Client: What surface of the target does this binder cover?

Consultant: The target is a putative ATPase from an unclassified Thermococcus. The binder, an 89-residue helical miniprotein, lies along a largely hydrophobic helical stretch near the target's N-terminus and reaches a neighbouring C-terminal patch that mixes charged and nonpolar side chains. Every structure and outcome here is computed, not measured.

Client: Here is the target sequence: MDRAVSILDGILGWLVLFGVKYLETKDFEKAMEATLNVAKGLLFGDLGELERRSRRYTEILRAIALGYSRWGLIRDYLAVKGMKTPEPRLYELLKNLKKRGWVEEENREYRLADPVVKLILRGS

And here is the starting binder, our first baseline: MREEVRRALESLPDDTPPLREFMRMHIRDLRRYADRSPLARRALDILERAEREGLGREVVAFAALFAKSNPKPPSSAEILDFLEEELAQ

A model of the two together, with the target as the first chain:
């Protein structure tokens, strides 16, 4: 699937969901809270599946969400969390996250593909 | 513009800075992909224009109302067609 189309589909989906909640509540903060609660529920299965494959996946995503966007910072974050990861394995984990559409890499920096996922993970 | 859509819009607060930032977050993200997909470029153009004109309320309301009126979840292209048509007024 085209990466750009997948990102677009996600963005428009979040705009629709927020719009529904906004029309219901007529209040930005209530609509945003309701939207994020739905998003957490929808992502629970996907994040759970990812975590069952390796706890390191979820922690990599959290590191990036917190601003640890470069290889060394991600590696060090994992080590601090008790998840020291050999470099060949970290490479494969990041490659898989990119392939599955969870992260993007540009100029040796990583970011989360979905800004709503970033909001969810920073709040946890 | 349909009367039910107009009434829905009038029920929403207009000038909300957090809504503008929510829109800008998505625009910044989408801008990174606009050159990789004609559909993404089209979406970017629509959203950037709407943000410049202070139409964030309209974007989210139109998208939601269109999705609600469809028996199946609409495609991204269908949503963009509707937004482009409604925002032109």
């Amino acid at each position: 699937m085209d990466r750009a189309v997948s990102i677009l589909d996600g963005i428009l989906g979040w705009l629709v969901l927020f719009g529904v909640k906004y029309l219901e509540t007529k209040d930005f903060e209530k609509a945003m809270e309701a939207t994020l609660n739905v998003a957490k529920g929808l992502l629970f299965g996907d994040l759970g599946e990812l975590e069952r494959r390796s706890r390191r996946y979820t922690e990599i995503l959290r590191a990036i969400a917190l601003g640890y966007s470069r290889w060394g910072l991600i590696r060090d974050y994992l080590a601090v969390k008790g998840m020291k990861t050999p470099e060949p394995r970290l490479y494969e984990l990041l490659k898989n996250l990119k392939k599955r559409g969870w992260v993007e890499e540009e100029n040796r920096e990583y970011r989360l593909a979905d800004p709503v996922v970033k909001l969810i993970l920073r709040g946890s | 513009m349909r009367e039910e859509v107009r009434r829905a819009l009038e029920s929403l607060p207009d000038d909300t800075p957090p809504l503008r930032e929510f829109m800008r977050m998505h625009i910044r993200d989408l801008r990174r992909y606009a050159d990789r997909s004609p559909l993404a470029r089209r979406a970017l153009d629509i959203l950037e224009r709407a943000e410049r004109e202070g139409l964030g309320r309209e974007v989210v309301a139109f998208a939601a109302l269109f999705a609600k009126s469809n028996p199946k979840p609409p495609s991204s292209a269908e949503i963009l067609d509707f937004l482009e048509e409604e925002l032109a007024q």

Would alanine in place of Val60 make the binder better?

Consultant: Probably not; the prediction is far worse. Val60, on the binder's fourth helix, rests against the target's Phe18 and Gly19. With alanine, no reliable binding arrangement emerges. Glycine leaves a hollow on a helix surface, and valine's branched side chain plausibly fills it where alanine falls short.

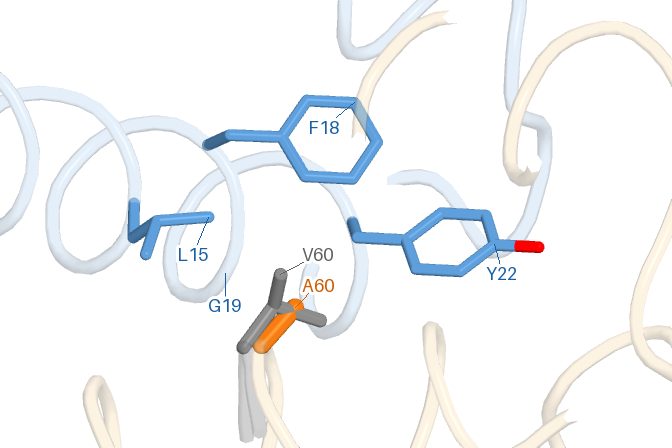
Alanine in place of binder Val60 near target Phe18 and Gly19, with the old side chain gray, the new one orange and target residues blue. The close-ups each come from a single predicted structure, whose polar contacts are dashed; only those that persist from model to model count as bonds in the text.

Client: Is alanine in place of Leu19 a neutral change for binding?

Consultant: No, it's predicted to be very detrimental. Leu19, on the binder's second helix, touches the target's Phe28, and the alanine design cannot be placed with confidence. Covering that aromatic ring may take leucine's reach.

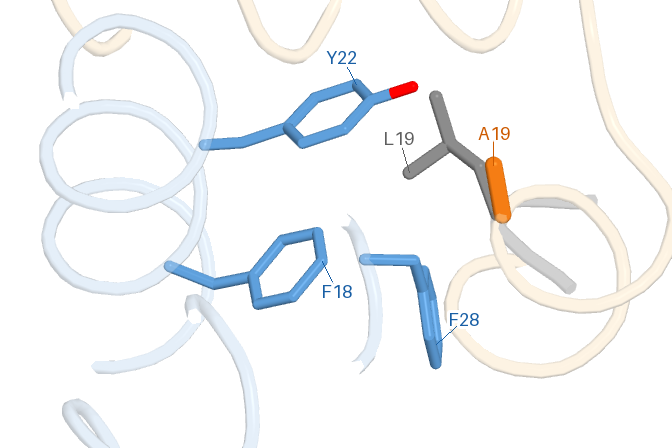
Alanine in place of binder Leu19, with target Phe18, Tyr22 and Phe28.

Client: Does phenylalanine in place of His26, together with leucine in place of Tyr33, make this a weaker binder?

Consultant: No, a stronger one by prediction, and it becomes the baseline. Both sit on the second helix. His26 touches only the target's Ile11, whereas phenylalanine also reaches Trp14, Leu15, Pro115 and Leu119, a greasy pocket that should suit a nonpolar ring. Leu33 keeps tyrosine's contacts with target Ala4 and Ile7 but gives up its hydrogen bond to Glu104. Since the substitutions come together, this design cannot credit either alone.

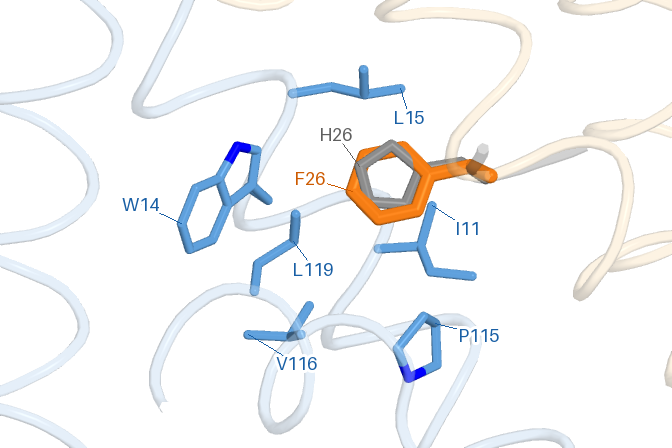
Phenylalanine in place of binder His26, with target Ile11, Trp14, Leu15, Pro115 and Leu119.

Client: Is phenylalanine in place of Leu30 harmful or helpful to the complex?

Consultant: Harmful, as modelled, so leucine stays. On the second helix, Leu30 meets the target's Ile11, and phenylalanine adds target Leu8 and Leu12. However, the binder's Phe22 and Phe26 both lose the target's Trp14, suggesting that the extra bulk disturbs packing further along the helix.

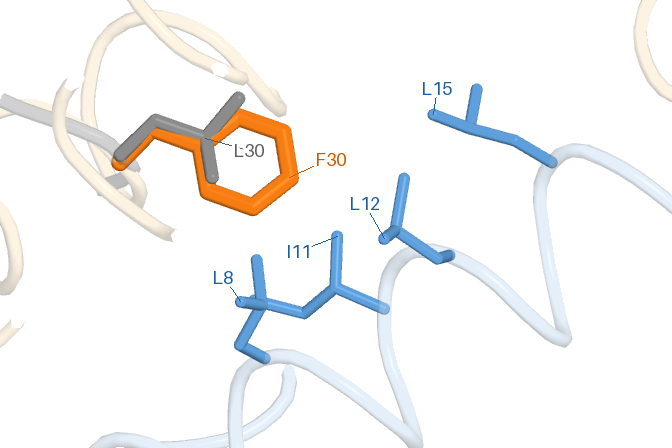
Phenylalanine in place of binder Leu30, with target Leu8, Ile11 and Leu12.

Client: Does lysine in place of the binder's Leu12 reduce its hold on the target?

Consultant: Yes, the predicted hold is reduced, and the baseline stands. This loop leucine nestles against the target's Tyr22, Leu23 and Lys26. Lysine keeps only Lys26, hydrogen bonding to its backbone, and the binder's neighbouring Pro13 loses its contacts too. The polar bond apparently cannot repay the lost hydrophobic packing.

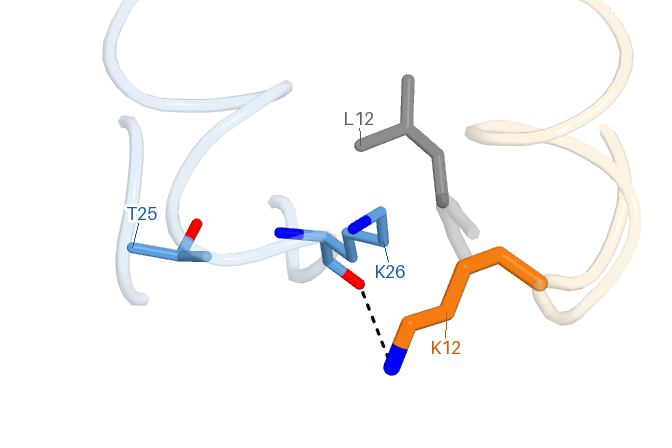
Lysine in place of binder Leu12, with target Thr25 and Lys26 and the old binder laid onto the new pose.

Client: Choose one label for leucine in place of Ala64: beneficial, detrimental, or neutral.

Consultant: Detrimental, and heavily so in the prediction. Ala64, on the fourth helix, sits close against the target's Gly19 and Val20. The leucine design yields no trustworthy complex, probably because the helices approach too closely here for a large side chain.

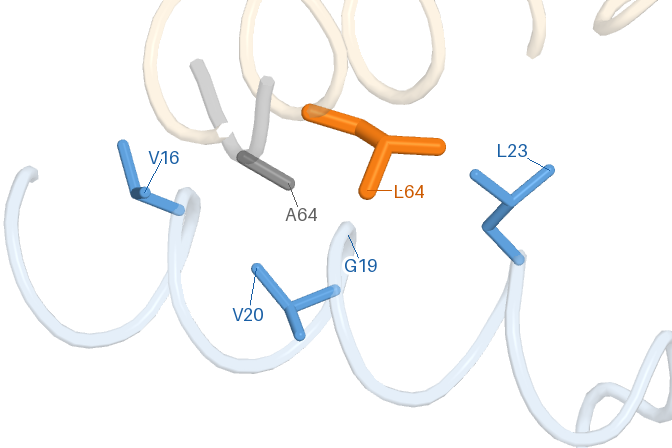
Leucine in place of binder Ala64, with target Val16, Gly19, Val20 and Leu23.

Client: Would serine in place of Asp29 make the binder better?

Consultant: Probably, yes; it is predicted to improve, and serine joins the baseline. Both residues touch the target's Pro115 from the second helix, so the contacts don't explain the gain. One possibility is that a small neutral side chain costs less to bury beside proline than a charged carboxylate does.

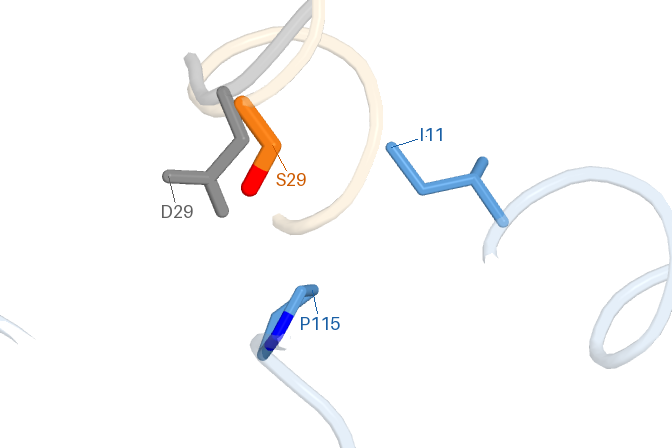
Serine in place of binder Asp29, with target Ile11 and Pro115.

Client: Is methionine in place of the binder's Leu12 a neutral change?

Consultant: No, it's computed to be beneficial, and it is carried forward. Methionine keeps the loop against the target's Tyr22, Leu23 and Lys26. Elsewhere, binder Phe22 gains target Leu119 and binder Met25 gains target Lys118, though binder Pro13 leaves target Tyr22. Unlike lysine, methionine remains hydrophobic, and its flexibility may let the interface settle better than leucine does.

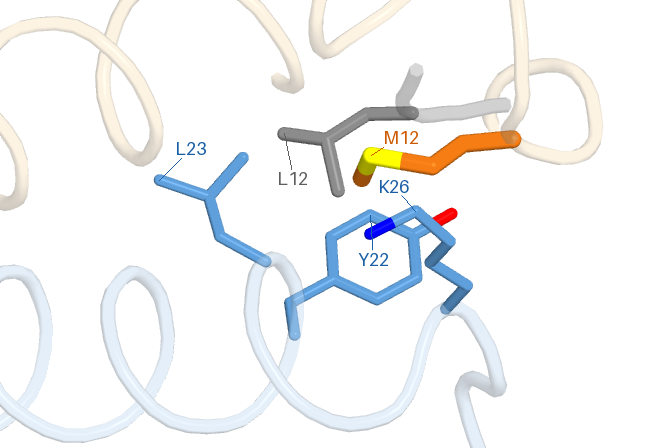
Methionine in place of binder Leu12, with target Tyr22, Leu23 and Lys26.

Client: Does glutamine in place of Phe22 weaken the binder?

Consultant: No, predicted binding is about unchanged, so the baseline keeps phenylalanine. From the second helix, the ring touches the target's Trp14, Phe18, Phe28, Met32 and Leu119. Glutamine retains only Trp14, adding a hydrogen bond to it. Meanwhile the binder's Asp15 picks up target Tyr22 and Phe28, hydrogen bonding to the tyrosine, which may offset the loss.

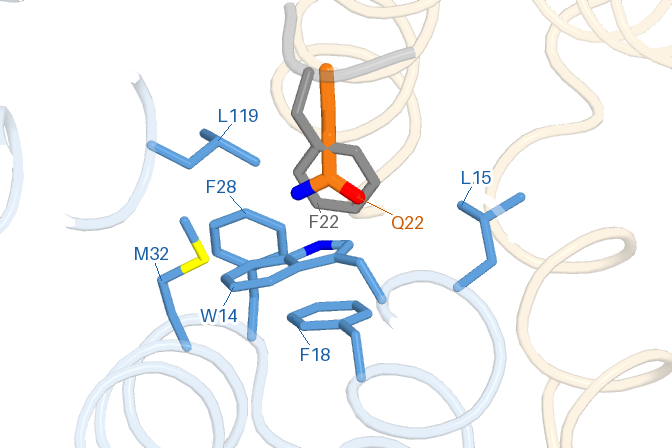
Glutamine in place of binder Phe22, with target Trp14, Phe18, Phe28, Met32 and Leu119.

Client: On this newer baseline, is leucine in place of Ala64 harmful or helpful?

Consultant: Harmful, again by a large predicted margin. This time there is a complex to inspect: leucine keeps the target's Gly19 and Val20 and adds Leu23. But binder Val60 loses target Gly19, and binder Met12 and Phe22 lose target Lys26 and Phe28 respectively. That fits a bulky residue propping the surfaces apart.

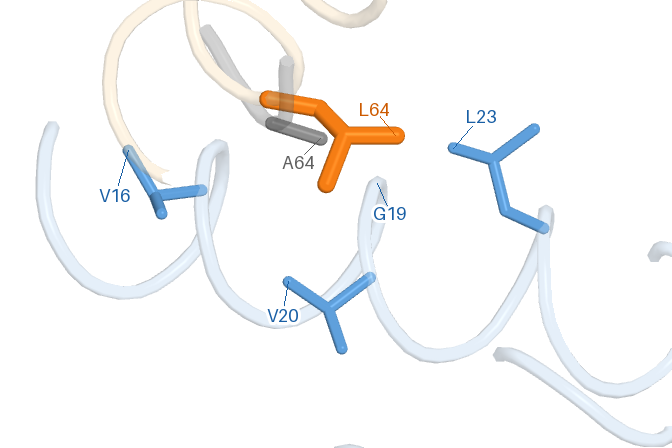
Leucine in place of binder Ala64, with target Gly19, Val20 and Leu23.

Client: Does tyrosine in place of Phe26, along with arginine in place of Leu39, loosen the binder's hold?

Consultant: Yes, the expected hold is greatly reduced, with no dependable pose. In the baseline, Phe26 fills the pocket around the target's Trp14, and Leu39, on the third helix, touches target Leu8. Each substitution brings a polar group to a nonpolar contact, so either or both could be responsible.

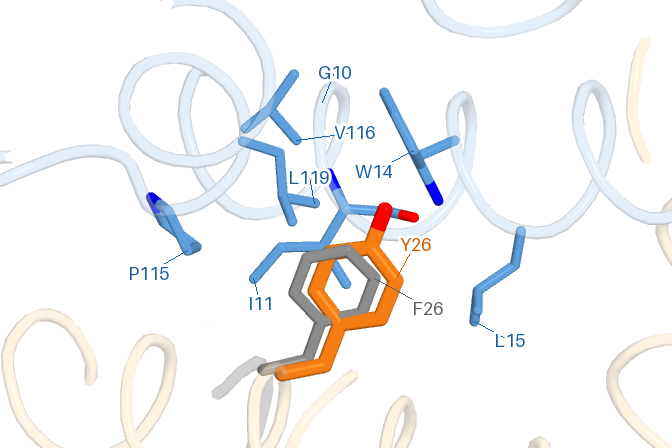
Tyrosine in place of binder Phe26, laid onto the earlier design's pose, with target Ile11, Trp14, Pro115 and Val116.

Client: Which label fits isoleucine in place of Ser76: beneficial, detrimental, or neutral?

Consultant: Detrimental, with a large predicted drop. Ser76, on the fifth helix, hydrogen bonds to the target's Asp9. Isoleucine touches target Leu8, Asp9 and Leu12 but cannot make that bond, and the binder's second helix loses some packing. Covering a carboxylate while removing its partner is a likely cost.

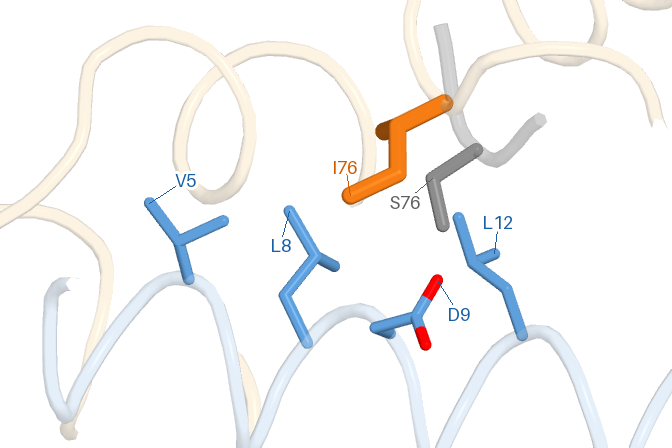
Isoleucine in place of binder Ser76, with target Leu8, Asp9 and Leu12.

Client: Would asparagine in place of Phe26 improve the binder?

Consultant: Probably not; it looks far worse in the prediction. Phe26 spans the target's Ile11, Trp14, Leu15, Pro115, Val116 and Leu119, while asparagine reaches only Ile11. Like the original histidine, it seems too small and polar to bridge the two target helices lining this pocket.

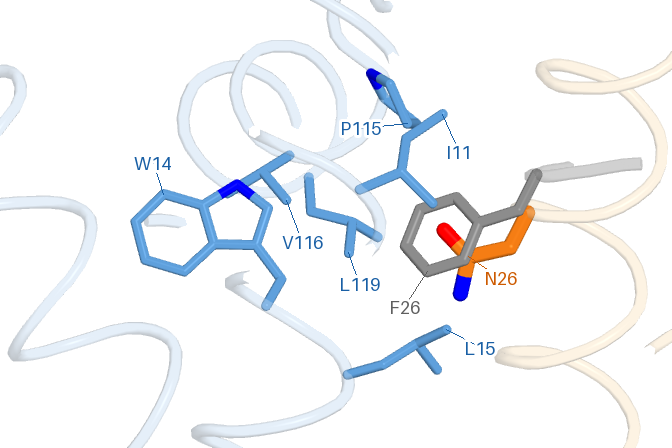
Asparagine in place of binder Phe26, with target Ile11, Trp14, Leu15, Pro115, Val116 and Leu119.

Client: Is isoleucine in place of Arg32 neutral as far as binding goes?

Consultant: No, it's modelled as strongly detrimental. Arg32, on the second helix, forms a salt bridge with the target's Glu104 while lying against the like-charged Arg111. Isoleucine touches both but has no charge to pair. The binder's Arg36 takes up a bridge to Glu104, yet its Phe22 and Met25 lose contacts, so the original bridge may help position the helix.

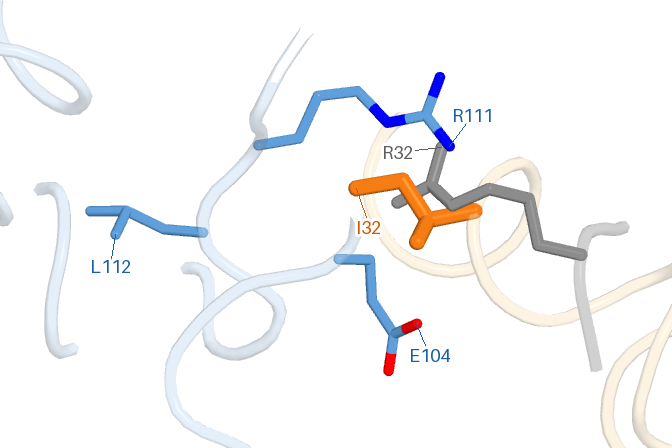
Isoleucine in place of binder Arg32, with target Glu104, Arg111 and Leu112.

Client: Does tyrosine in place of Leu33, restoring the starting residue, make a weaker binder?

Consultant: Yes, much weaker by prediction. Tyrosine touches the target's Ala4 and Ile7, as leucine does, without recovering its hydrogen bond to Glu104. Binder Met12 and Phe22 also lose target Lys26 and Leu119 respectively. This isolates part of the earlier pair: leucine matters in the present baseline, perhaps because it fits more compactly.

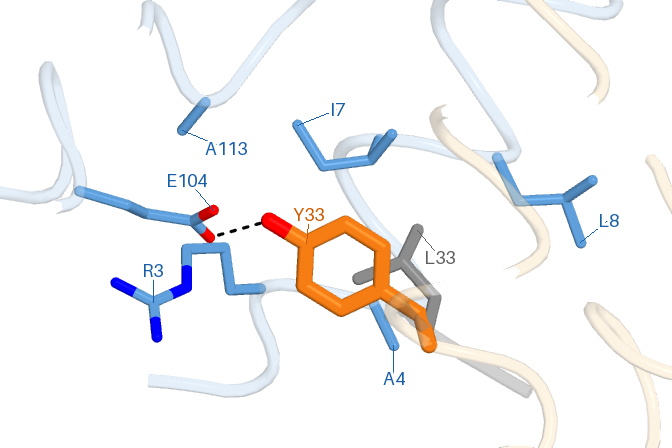
Tyrosine in place of binder Leu33, with target Ala4, Ile7 and Glu104.

Client: Does tyrosine in place of Met25 harm or help the complex?

Consultant: It is predicted to harm it badly. Met25, on the second helix, lies over the target's Pro115, Lys118 and Leu119. Tyrosine instead meets target Trp14, Leu43, Asp114 and Val117, with a backbone hydrogen bond to Asp114. New salt bridges form nearby, but binder Phe26 loses target Pro115 and Val116, so the new ring may partly unseat its neighbour.

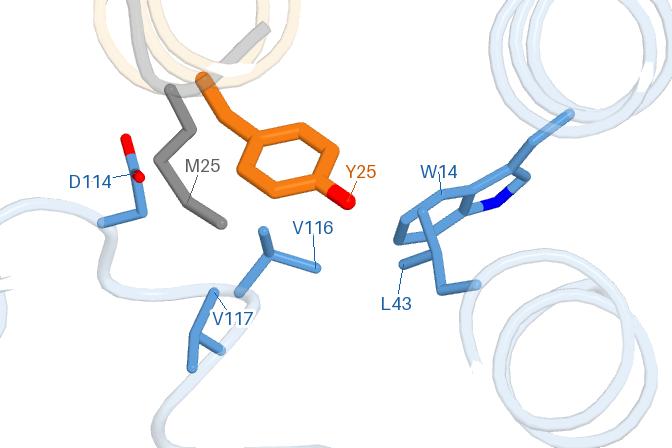
Tyrosine in place of binder Met25, with target Trp14, Leu43, Asp114 and Val117 and the old binder laid onto the new pose.

Client: Does proline in place of Arg36 reduce how well the binder holds on?

Consultant: Yes, the computed hold falls sharply. Neither residue has a consistent contact with the target, so contacts offer no explanation. Proline lacks the backbone amide hydrogen that helices rely on, and it may distort the binder's second helix, where it sits.

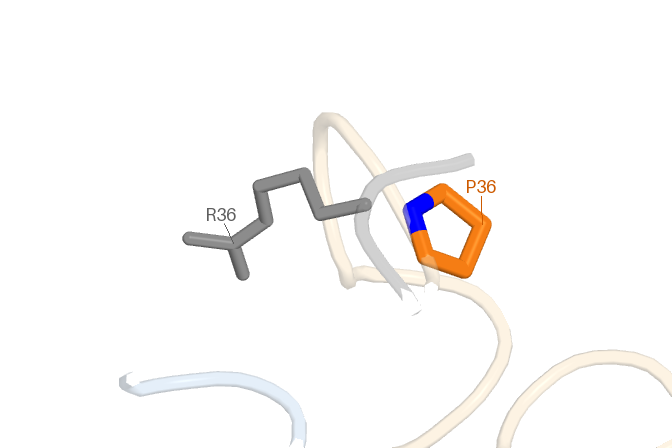
Proline in place of binder Arg36, with the old binder laid onto the new pose and no target residue near enough to draw.

Client: Choose a label for isoleucine in place of Arg36 combined with phenylalanine in place of Val60: beneficial, detrimental, or neutral.

Consultant: Detrimental; the prediction is far worse. Ile36 gains the target's Ala4, while Phe60 keeps target Leu15 and Phe18 but loses Gly19. The binder shifts, and its Met25 leaves target Lys118 and Leu119. The ring may be too large for valine's hollow, though the two substitutions cannot be separated here.

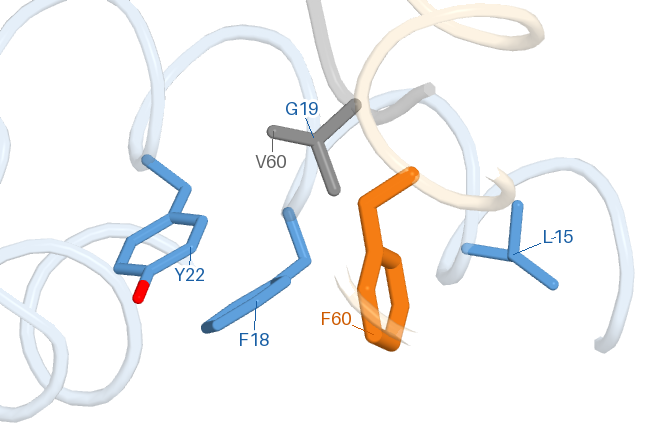
Phenylalanine in place of binder Val60, with target Leu15, Phe18 and Gly19.

Client: Would asparagine in place of Ser29 make the binder better?

Consultant: Probably not; it is predicted to be far worse. Asparagine still touches the target's Pro115, but binder Met25 loses target Lys118 and binder Ala63 loses target Val16. The local contacts say little. Since neutral asparagine and charged aspartate both trail serine, size is a likelier explanation than charge alone.

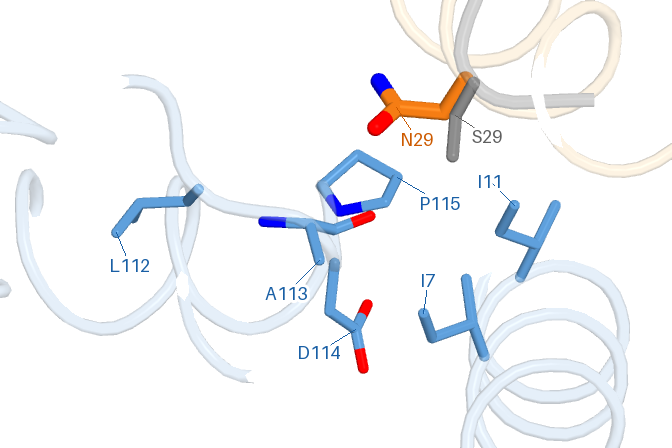
Asparagine in place of binder Ser29, with target Ile7, Ile11 and Pro115.

Client: Which design comes out best overall?

Consultant: The one carrying Met12, Phe26, Ser29 and Leu33. It is predicted to bind far better than the start, with a confidently modelled interface. Its sequence is: MREEVRRALESMPDDTPPLREFMRMFIRSLRRLADRSPLARRALDILERAEREGLGREVVAFAALFAKSNPKPPSSAEILDFLEEELAQ

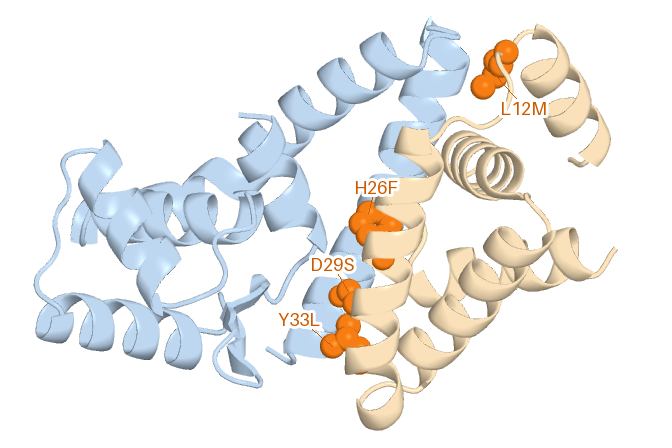
The whole final complex, with the target pale blue, the binder pale orange and side chains that differ from the start as orange spheres.

Client: So what does this target want from a binder?

Consultant: The predictions favor closely fitted hydrophobic packing from the binder's second and fourth helices. On the second, that means phenylalanine at 26 for the pocket around target Trp14, leucines at 19, 30 and 33, flexible methionine at 25 and small serine at 29. On the fourth, it means valine at 60 and alanine at 64 against target Gly19. Methionine suits the binder's loop at 12, while position 22 tolerates glutamine despite phenylalanine's broad contacts.

They also favor keeping polar partners for the target's acidic residues: binder Arg32 for Glu104 and binder Ser76 for Asp9. They disfavor trimming binder positions 19 or 60, adding bulk at 25, 29, 30, 33 or 64, polar side chains at 12 or 26, and proline at 36. On this surface, a side chain that touches more of the target often fares worse when it costs other residues their fit.